How does a protein grip a surface made mostly of loops? At this site on a PAAR domain-containing protein from Cupriavidus basilensis, oily side chains lie among polar backbone groups. A binder has to cover the first without stranding the second, since a polar group stripped of water needs a new hydrogen-bond partner.

Here is the target: MFNKENYVNKSNVKQSYVVAFSGARTAKGGEILTGTSELSIDGHVGLRVGDIATYPDGRSAEIISGAGNAVCFDGVPMAIVGSVLSNGDTIVSSSTSLFTFNEIEGAPIPGLLEPGYRFFAVNGVQN

And here is our starting binder, a nanobody: QVQLVESGGGLVQAGGSLRLSCAASGFILDIFNDHWYRQAPGKEREWVAAIEYTNGATHYADSVKGRFTISRDNAKNTVYLQMNSLKPEDTAVYYCNVITKIGGGSIKQYWGQGTQVTVSS

The predicted pose of the binder on its target:
Amino acid sequence: MFNKENYVNKSNVKQSYVVAFSGARTAKGGEILTGTSELSIDGHVGLRVGDIATYPDGRSAEIISGAGNAVCFDGVPMAIVGSVLSNGDTIVSSSTSLFTFNEIEGAPIPGLLEPGYRFFAVNGVQN
Amino acid sequence: QVQLVESGGGLVQAGGSLRLSCAASGFILDIFNDHWYRQAPGKEREWVAAIEYTNGATHYADSVKGRFTISRDNAKNTVYLQMNSLKPEDTAVYYCNVITKIGGGSIKQYWGQGTQVTVSS
């Protein structure tokens, strides 16, 4: 039996988003091999805003947008397929698509995909 | 704090069936994902099955596909793993894992203590 939120809101779903996990790849050939969350699925670690993509030429870029208020870990938004990086790159795939969330028509998610949007948690304190 | 309690493990002959339950209790706003993992002695923990919160879609490792079924009873906050056509290689401690919202969009991942499944040949 599914909870009523899954069924009641399917006709009202604006878009579904996939949370990105370690091993995610970017459009310009980057790869995010490690993450700073403690969330794991099948050996892959959930990625957050601030996690680092690395490139074959040795350069790096920071994930700067994510799930906004929909999903966060220690006050920092999770990264998603579609997240933007500091060099203008984007996450195009995740190592797993098993963790998703929905944006509902008429109920915008604060900070979703907004560059620089993050809550910072230090010792359980959120800004 | 969320607590997960697995039950339904035991000793079963090859070809038999078992149904595992994972009951969640404590402060839970929403569950995002439910997973089953297993760990055989001397091996790394292996992902087995998942059910997505948002759409009820189910996913299985190739080694169990067609034999195992994950399901969820939202009214009871309980996830089930129906295991049919059991083989000796299914012998392991089975763990449930939930990913849940705890407030303000924050997520936590919780593990149960595990339940032993032993399949005799």

All the structures and binding outcomes we discuss come from computation, not measurement. Numbering runs sequentially along each chain, with no antibody scheme. Swaps are always in the binder, and the residues they touch are the target's. Each round builds on the best design so far, which we call the reference.

## Round 1: N55K/G105W

Asn55, in CDR2, has no lasting contact, while Gly105, in CDR3, pairs its backbone with that of the target's Cys72. With both swaps, the modelled complex appears less stable than the reference. Trp105 keeps the backbone bond and rests against Cys72, and Lys55 grazes Lys10 and Ser16. Bulk or like charges may be the cost, but we cannot separate them.

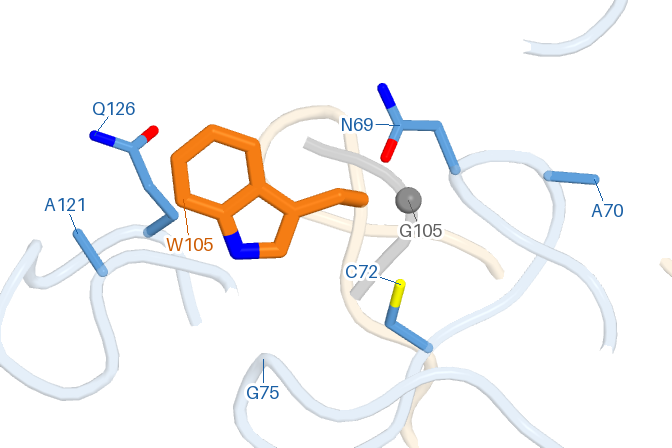
G105W near the target's Asn69, Ala70 and Cys72, with the old side chain gray, the new one orange and target residues blue. In every panel, a dashed line is a polar contact in that particular model; the description keeps to bonds found in a majority of the models.

## Round 2: K101W/Q109N

In CDR3, Lys101 brushes Ala70, and Gln109 lies against Leu39 while hydrogen-bonding to the Ser40 backbone. The variant is predicted to bind far less readily. No reliable pose emerges, so we have no new contacts to read. Asparagine may fall short of Ser40, or tryptophan may not fit.

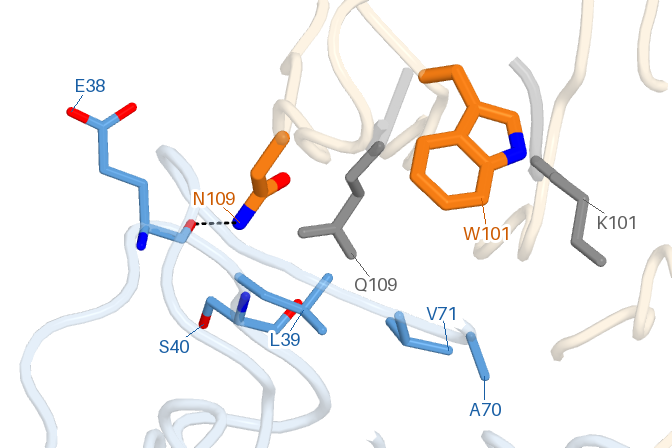
Q109N and K101W with the target's Leu39, Ser40 and Ala70.

## Round 3: Y53F/G104S/I107K

Tyr53 has no steady partner, and Gly104 skims Asn69 and Cys72. Ile107 nestles against Val71, Met78 and Phe99 and bonds backbone to backbone with Cys72. The predicted hold becomes far looser, again without a trustworthy pose. A charge in that oily patch is the natural suspect, though three things change at once.

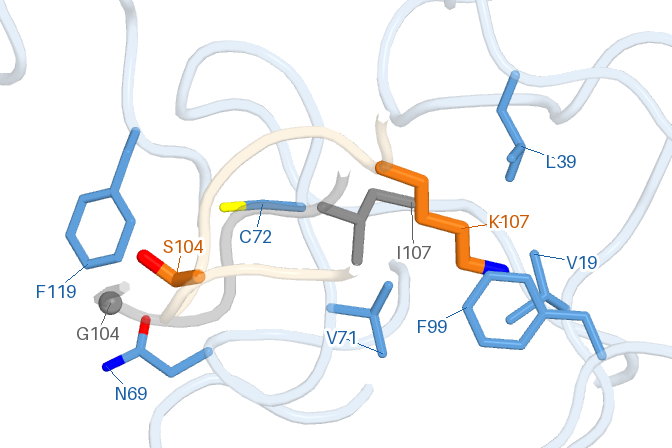
I107K and G104S, laid onto the earlier design's pose, near the target's Val71, Cys72 and Phe99.

## Round 4: S106N

Ser106, in CDR3, only grazes Cys72. Against the reference, predicted binding is stronger. Asn106 hydrogen-bonds to the backbone of Asp74 and Gly75, although the binder's Ile107 loses Met78. The longer amide probably reaches groups that serine cannot. We carry S106N forward.

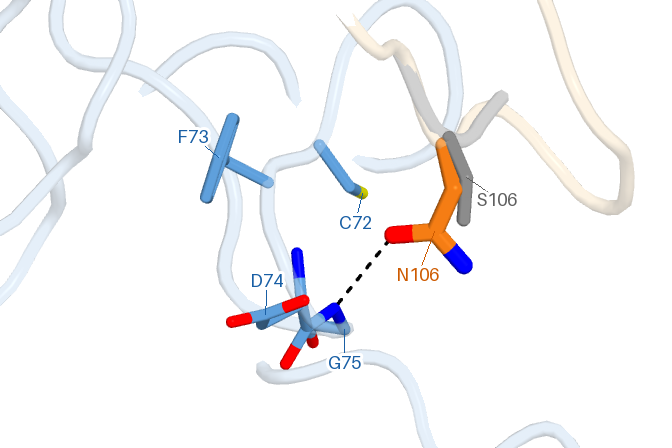
S106N beside the target's Cys72, Asp74 and Gly75.

## Round 5: F32G/N106T

Phe32, in CDR1, leans on the target's Phe99, and Asn106 holds the Asp74 and Gly75 backbone. The computed verdict is unfavorable. Gly32 hardly reaches Phe99, Thr106 merely brushes Cys72, the pose shifts, and the binder's Ile99 loses Leu39. Both aromatic packing and hydrogen bonds are gone, and either loss could matter.

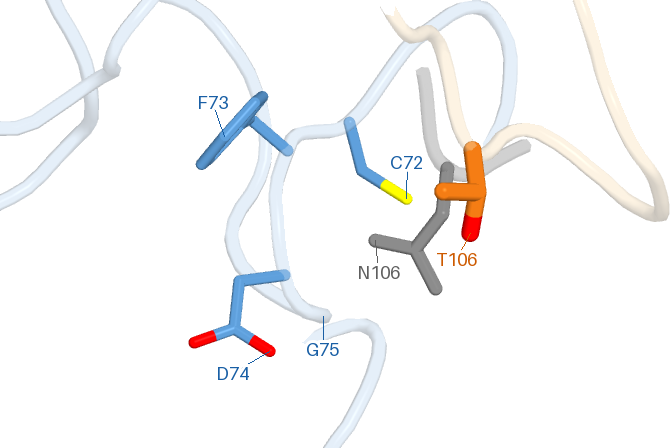
N106T with the target's Cys72, Asp74 and Gly75.

## Round 6: Q109S

Gln109 both covers Leu39 and bonds to the Ser40 backbone. With serine there, predicted affinity declines sharply. Ser109 scarcely meets Leu39, the hydrogen bond disappears, and the binder's Ile107 also loses Leu39. This single swap suggests that length matters here, which fits the asparagine of round 2.

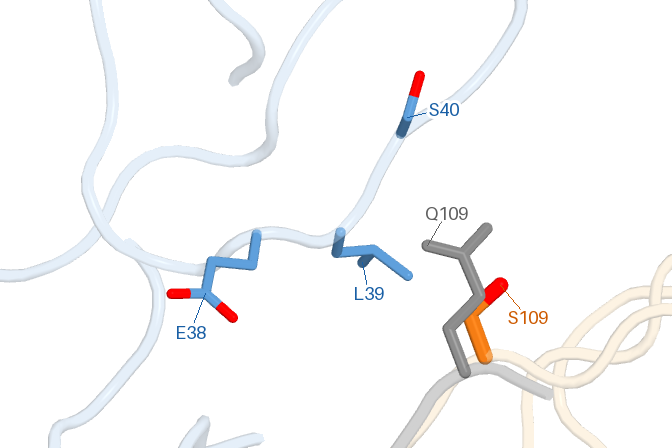
Q109S beside the target's Glu38, Leu39 and Ser40.

## Round 7: I99V

The binder's Ile99, in CDR3, sits against the target's Leu39, Ile41 and Phe99. With valine, the modelled complex appears less stable. Val99 keeps Leu39 and Phe99 but misses Ile41. Being one carbon shorter, it probably leaves this hydrophobic cluster underfilled.

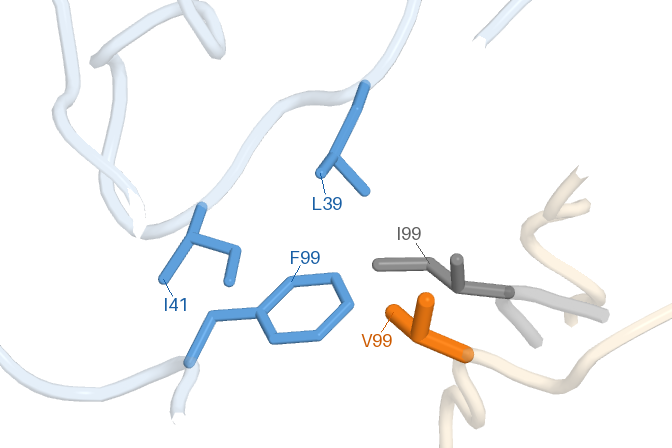
I99V among the target's Leu39, Ile41 and Phe99.

## Round 8: E52K/T54S/G104I

In CDR2, Glu52 rests on Leu98, and both it and Thr54 hydrogen-bond to Thr100. Gly104 has no steady contact. This variant is predicted to bind less readily. Lys52 keeps Leu98, Ser54 just brushes Tyr7 and Val8, and Ile104 finds no partner. Losing both bonds to Thr100 plausibly hurts, but no swap is isolated.

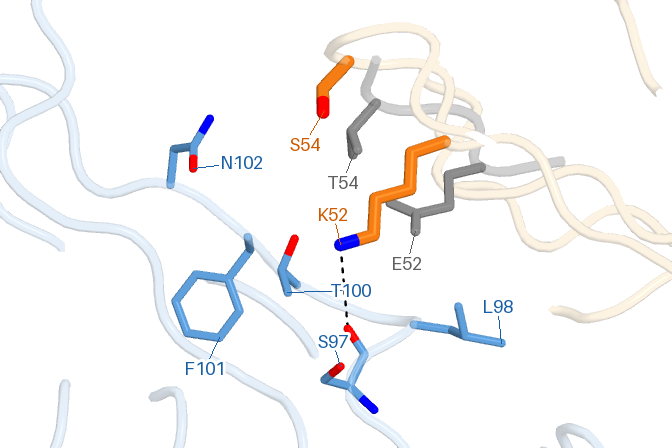
E52K and T54S near the target's Leu98, Thr100 and Asn102.

## Round 9: T54E/I107V

Thr54 bonds to Thr100, while Ile107 touches Leu39, Val71 and Phe99 and pairs with the Cys72 backbone. The predicted hold is neither tighter nor looser. Glu54 bonds to Asn102 instead. Val107 gives up only Phe99, and the binder's Ile99 loses Leu39. A smaller hydrophobe seems tolerable at 107, unless the swaps offset each other. The reference stays.

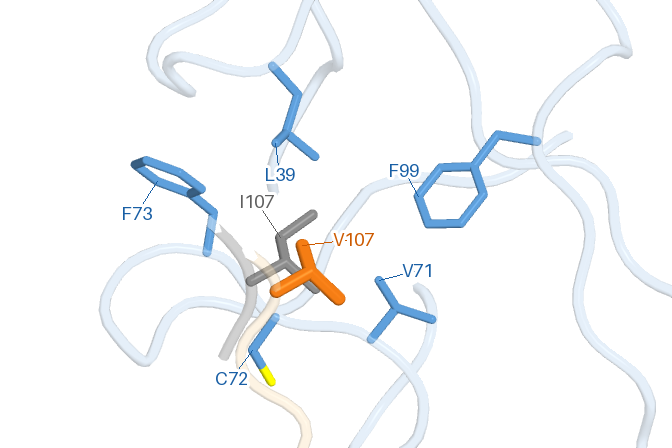
I107V with the target's Leu39, Val71, Cys72 and Phe99.

## Round 10: G104F

Gly104 has no lasting partner. Against the reference, the phenylalanine variant is predicted to be equivalent. The ring only skims the target's Phe119, so it probably buries too little surface to help, and we leave it behind.

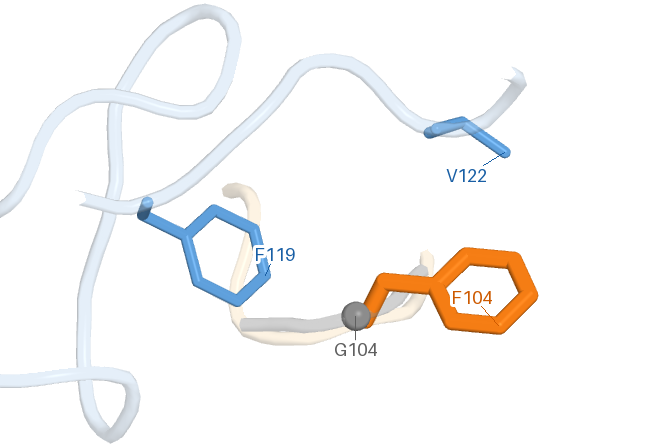
G104F near the target's Phe119 and Val122.

## Round 11: I99V/N106F

Ile99 fills the cluster of Leu39, Ile41 and Phe99, and Asn106 bonds to Asp74 and Gly75. The computed verdict is strongly unfavorable, and no dependable pose remains. Valine alone is already a predicted setback. Phenylalanine likely adds to it, since its ring cannot replace the amide's hydrogen bonds.

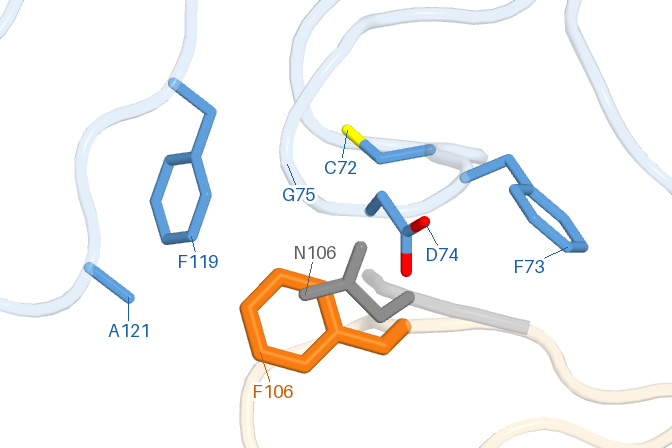
N106F, laid onto the earlier design's pose, near the target's Phe73, Asp74 and Gly75.

## Round 12: N33G/N106R

Asn33, in CDR1, bonds to the Leu98 backbone, and Asn106 to that of Asp74 and Gly75. Predicted affinity declines steeply. Gly33 has no steady contact, Arg106 lies against Cys72 and Asn127, and the binder's Asn74 picks up Tyr7. The new packing apparently cannot repay the lost hydrogen bonds, though the swaps' shares are unknown.

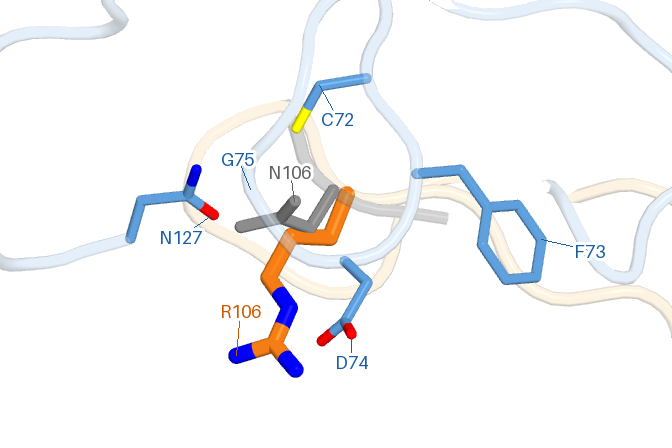
N106R with the target's Cys72, Asp74, Gly75 and Asn127.

## Round 13: E52Q/I107V

Glu52 touches Leu98 and bonds to Thr100. Ile107 meets Leu39, Val71, Phe99 and the Cys72 backbone. With these swaps, the modelled complex appears more stable. Gln52 still touches Leu98 but now bonds to the backbone of Ser97 and Leu98. Val107 again gives up Phe99, and the binder's Ile99 loses Leu39.

Unlike glutamate, glutamine can donate hydrogen bonds to backbone carbonyls. That and round 9 point toward Gln52, although it is not tested alone. Both swaps join the reference.

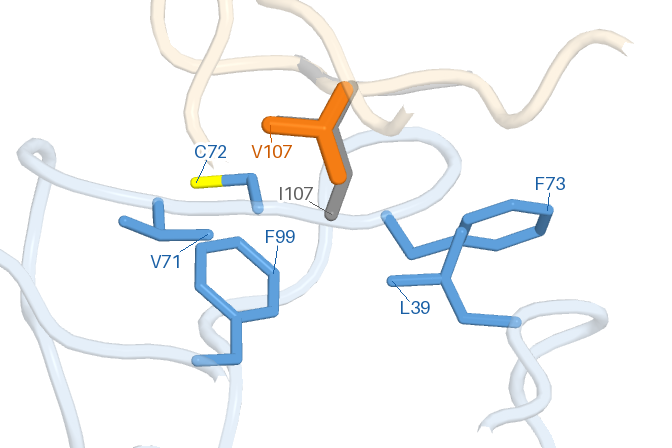
I107V among the target's Leu39, Val71, Cys72 and Phe99.

## Round 14: I102V

The binder's Ile102, in CDR3, makes no steady contact. With valine, the binder is predicted to bind as before. Val102 finds no partner either, so this side chain probably lies outside the interface. We keep isoleucine.

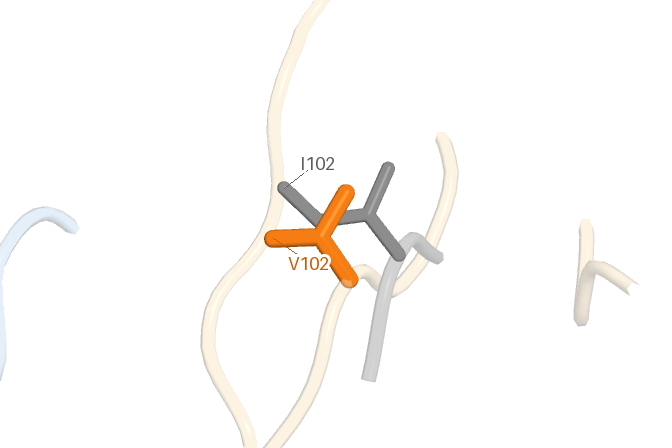
I102V, with no target residue close enough to draw.

## Round 15: T54S/G105P

Thr54 now rests on Thr100, Phe101 and Asn102 and bonds to Thr100. Gly105 pairs with the Cys72 backbone. The predicted hold is about the same. Ser54 keeps only its hydrogen bond, while Pro105 keeps the pairing and adds packing against Asn69, Cys72 and Phe119.

The pose shifts: the binder's Lys101 bonds to the Ala70 backbone, but its Asn33 loses Phe99 and its His35 loses Leu98. Gains and losses may cancel, and the reference stays.

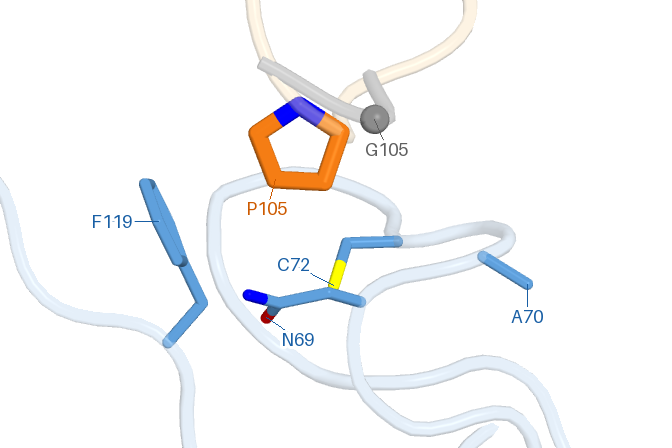
G105P with the target's Asn69, Cys72 and Phe119.

## Round 16: G105S

Gly105 offers only its backbone bond to Cys72. Against the reference, serine is predicted to be equivalent. Ser105 keeps that bond, touches Asn69 and Cys72, and bonds to the Asn69 backbone. The binder's Lys101 gains Ala70 and its Asn74 gains Asn6, while its His35 loses Leu98. The added contacts do not explain the flat result, and we keep glycine.

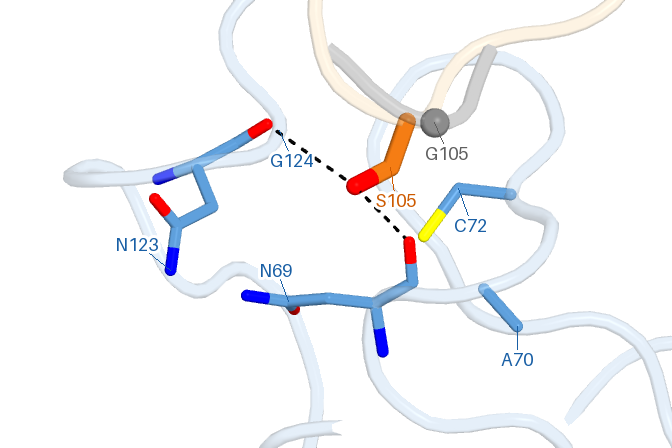
G105S beside the target's Asn69, Ala70 and Cys72.

## Round 17: D34A/A57G/G105P

Neither Asp34 in CDR1 nor Ala57 in CDR2 steadily touches the target, and Gly105 pairs with Cys72. The computed verdict is favorable. Ala34 and Gly57 make no lasting contacts, while Pro105 keeps the pairing and settles against Asn69, Cys72 and Phe119. As the pose shifts, the binder's Thr54 gains a backbone bond with Asn102 and loses Phe101, and its Asn33 lets go of Leu98 and Phe99.

Proline may stiffen the loop, but it brings no net gain in round 15, so the credit belongs to the combination. We keep all three swaps.

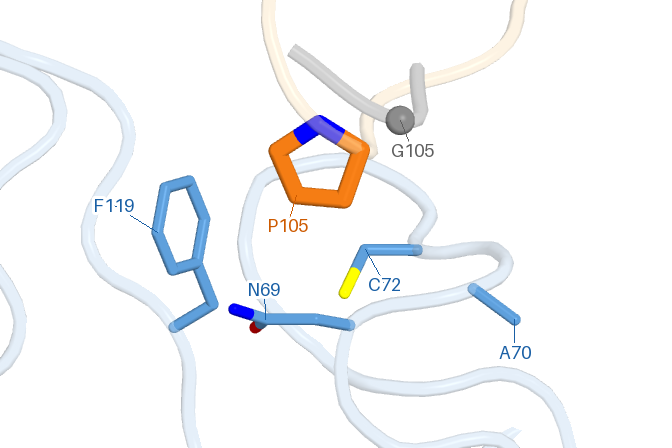
G105P against the target's Asn69, Cys72 and Phe119.

## What this target asks of a binder

The best design overall carries D34A/E52Q/A57G/G105P/S106N/I107V. It is predicted to bind far better than the start, with a confidently modelled interface.

Its sequence is: QVQLVESGGGLVQAGGSLRLSCAASGFILDIFNAHWYRQAPGKEREWVAAIQYTNGGTHYADSVKGRFTISRDNAKNTVYLQMNSLKPEDTAVYYCNVITKIGGPNVKQYWGQGTQVTVSS

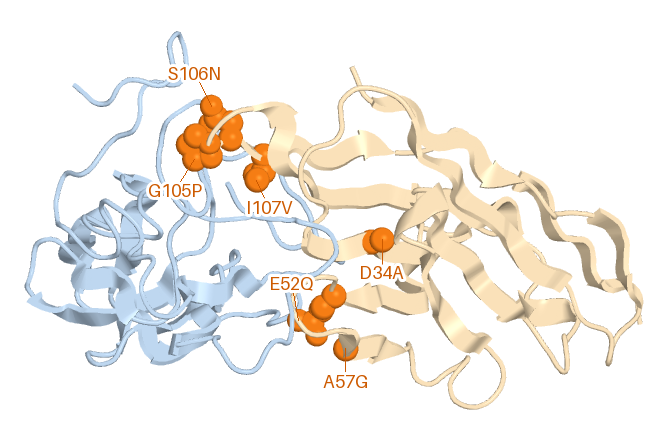
The whole final complex, with the target pale blue, the binder pale orange and side chains that differ from the start as orange spheres.

The predictions favor hydrophobic cover for the target's Leu39, Ile41, Val71 and Phe99. The binder supplies it with isoleucine at 99, where valine seems too short, valine or isoleucine at 107, and an aromatic ring at 32. Its His35, Trp47, Ala50 and His59 surround the target's Leu98, and its Tyr37 bonds to the Asp42 backbone, though none of these is varied.

They also favor amides that reach the target's backbone: Asn106 for Asp74 and Gly75, Gln109 for Ser40, and probably Gln52 for Ser97 and Leu98. The binder's Thr54 bonds to Thr100 and Asn102, while its positions 105 and 107 pair with the Cys72 backbone. Glycine, serine and proline all fit at 105.

The predictions argue against shortening 99 or 109 and, less cleanly, against replacing Asn106, stripping the ring from 32, or putting lysine at 52 or 107 or tryptophan at 105. The swaps tested alone at 102 and 104 offer no computed gain.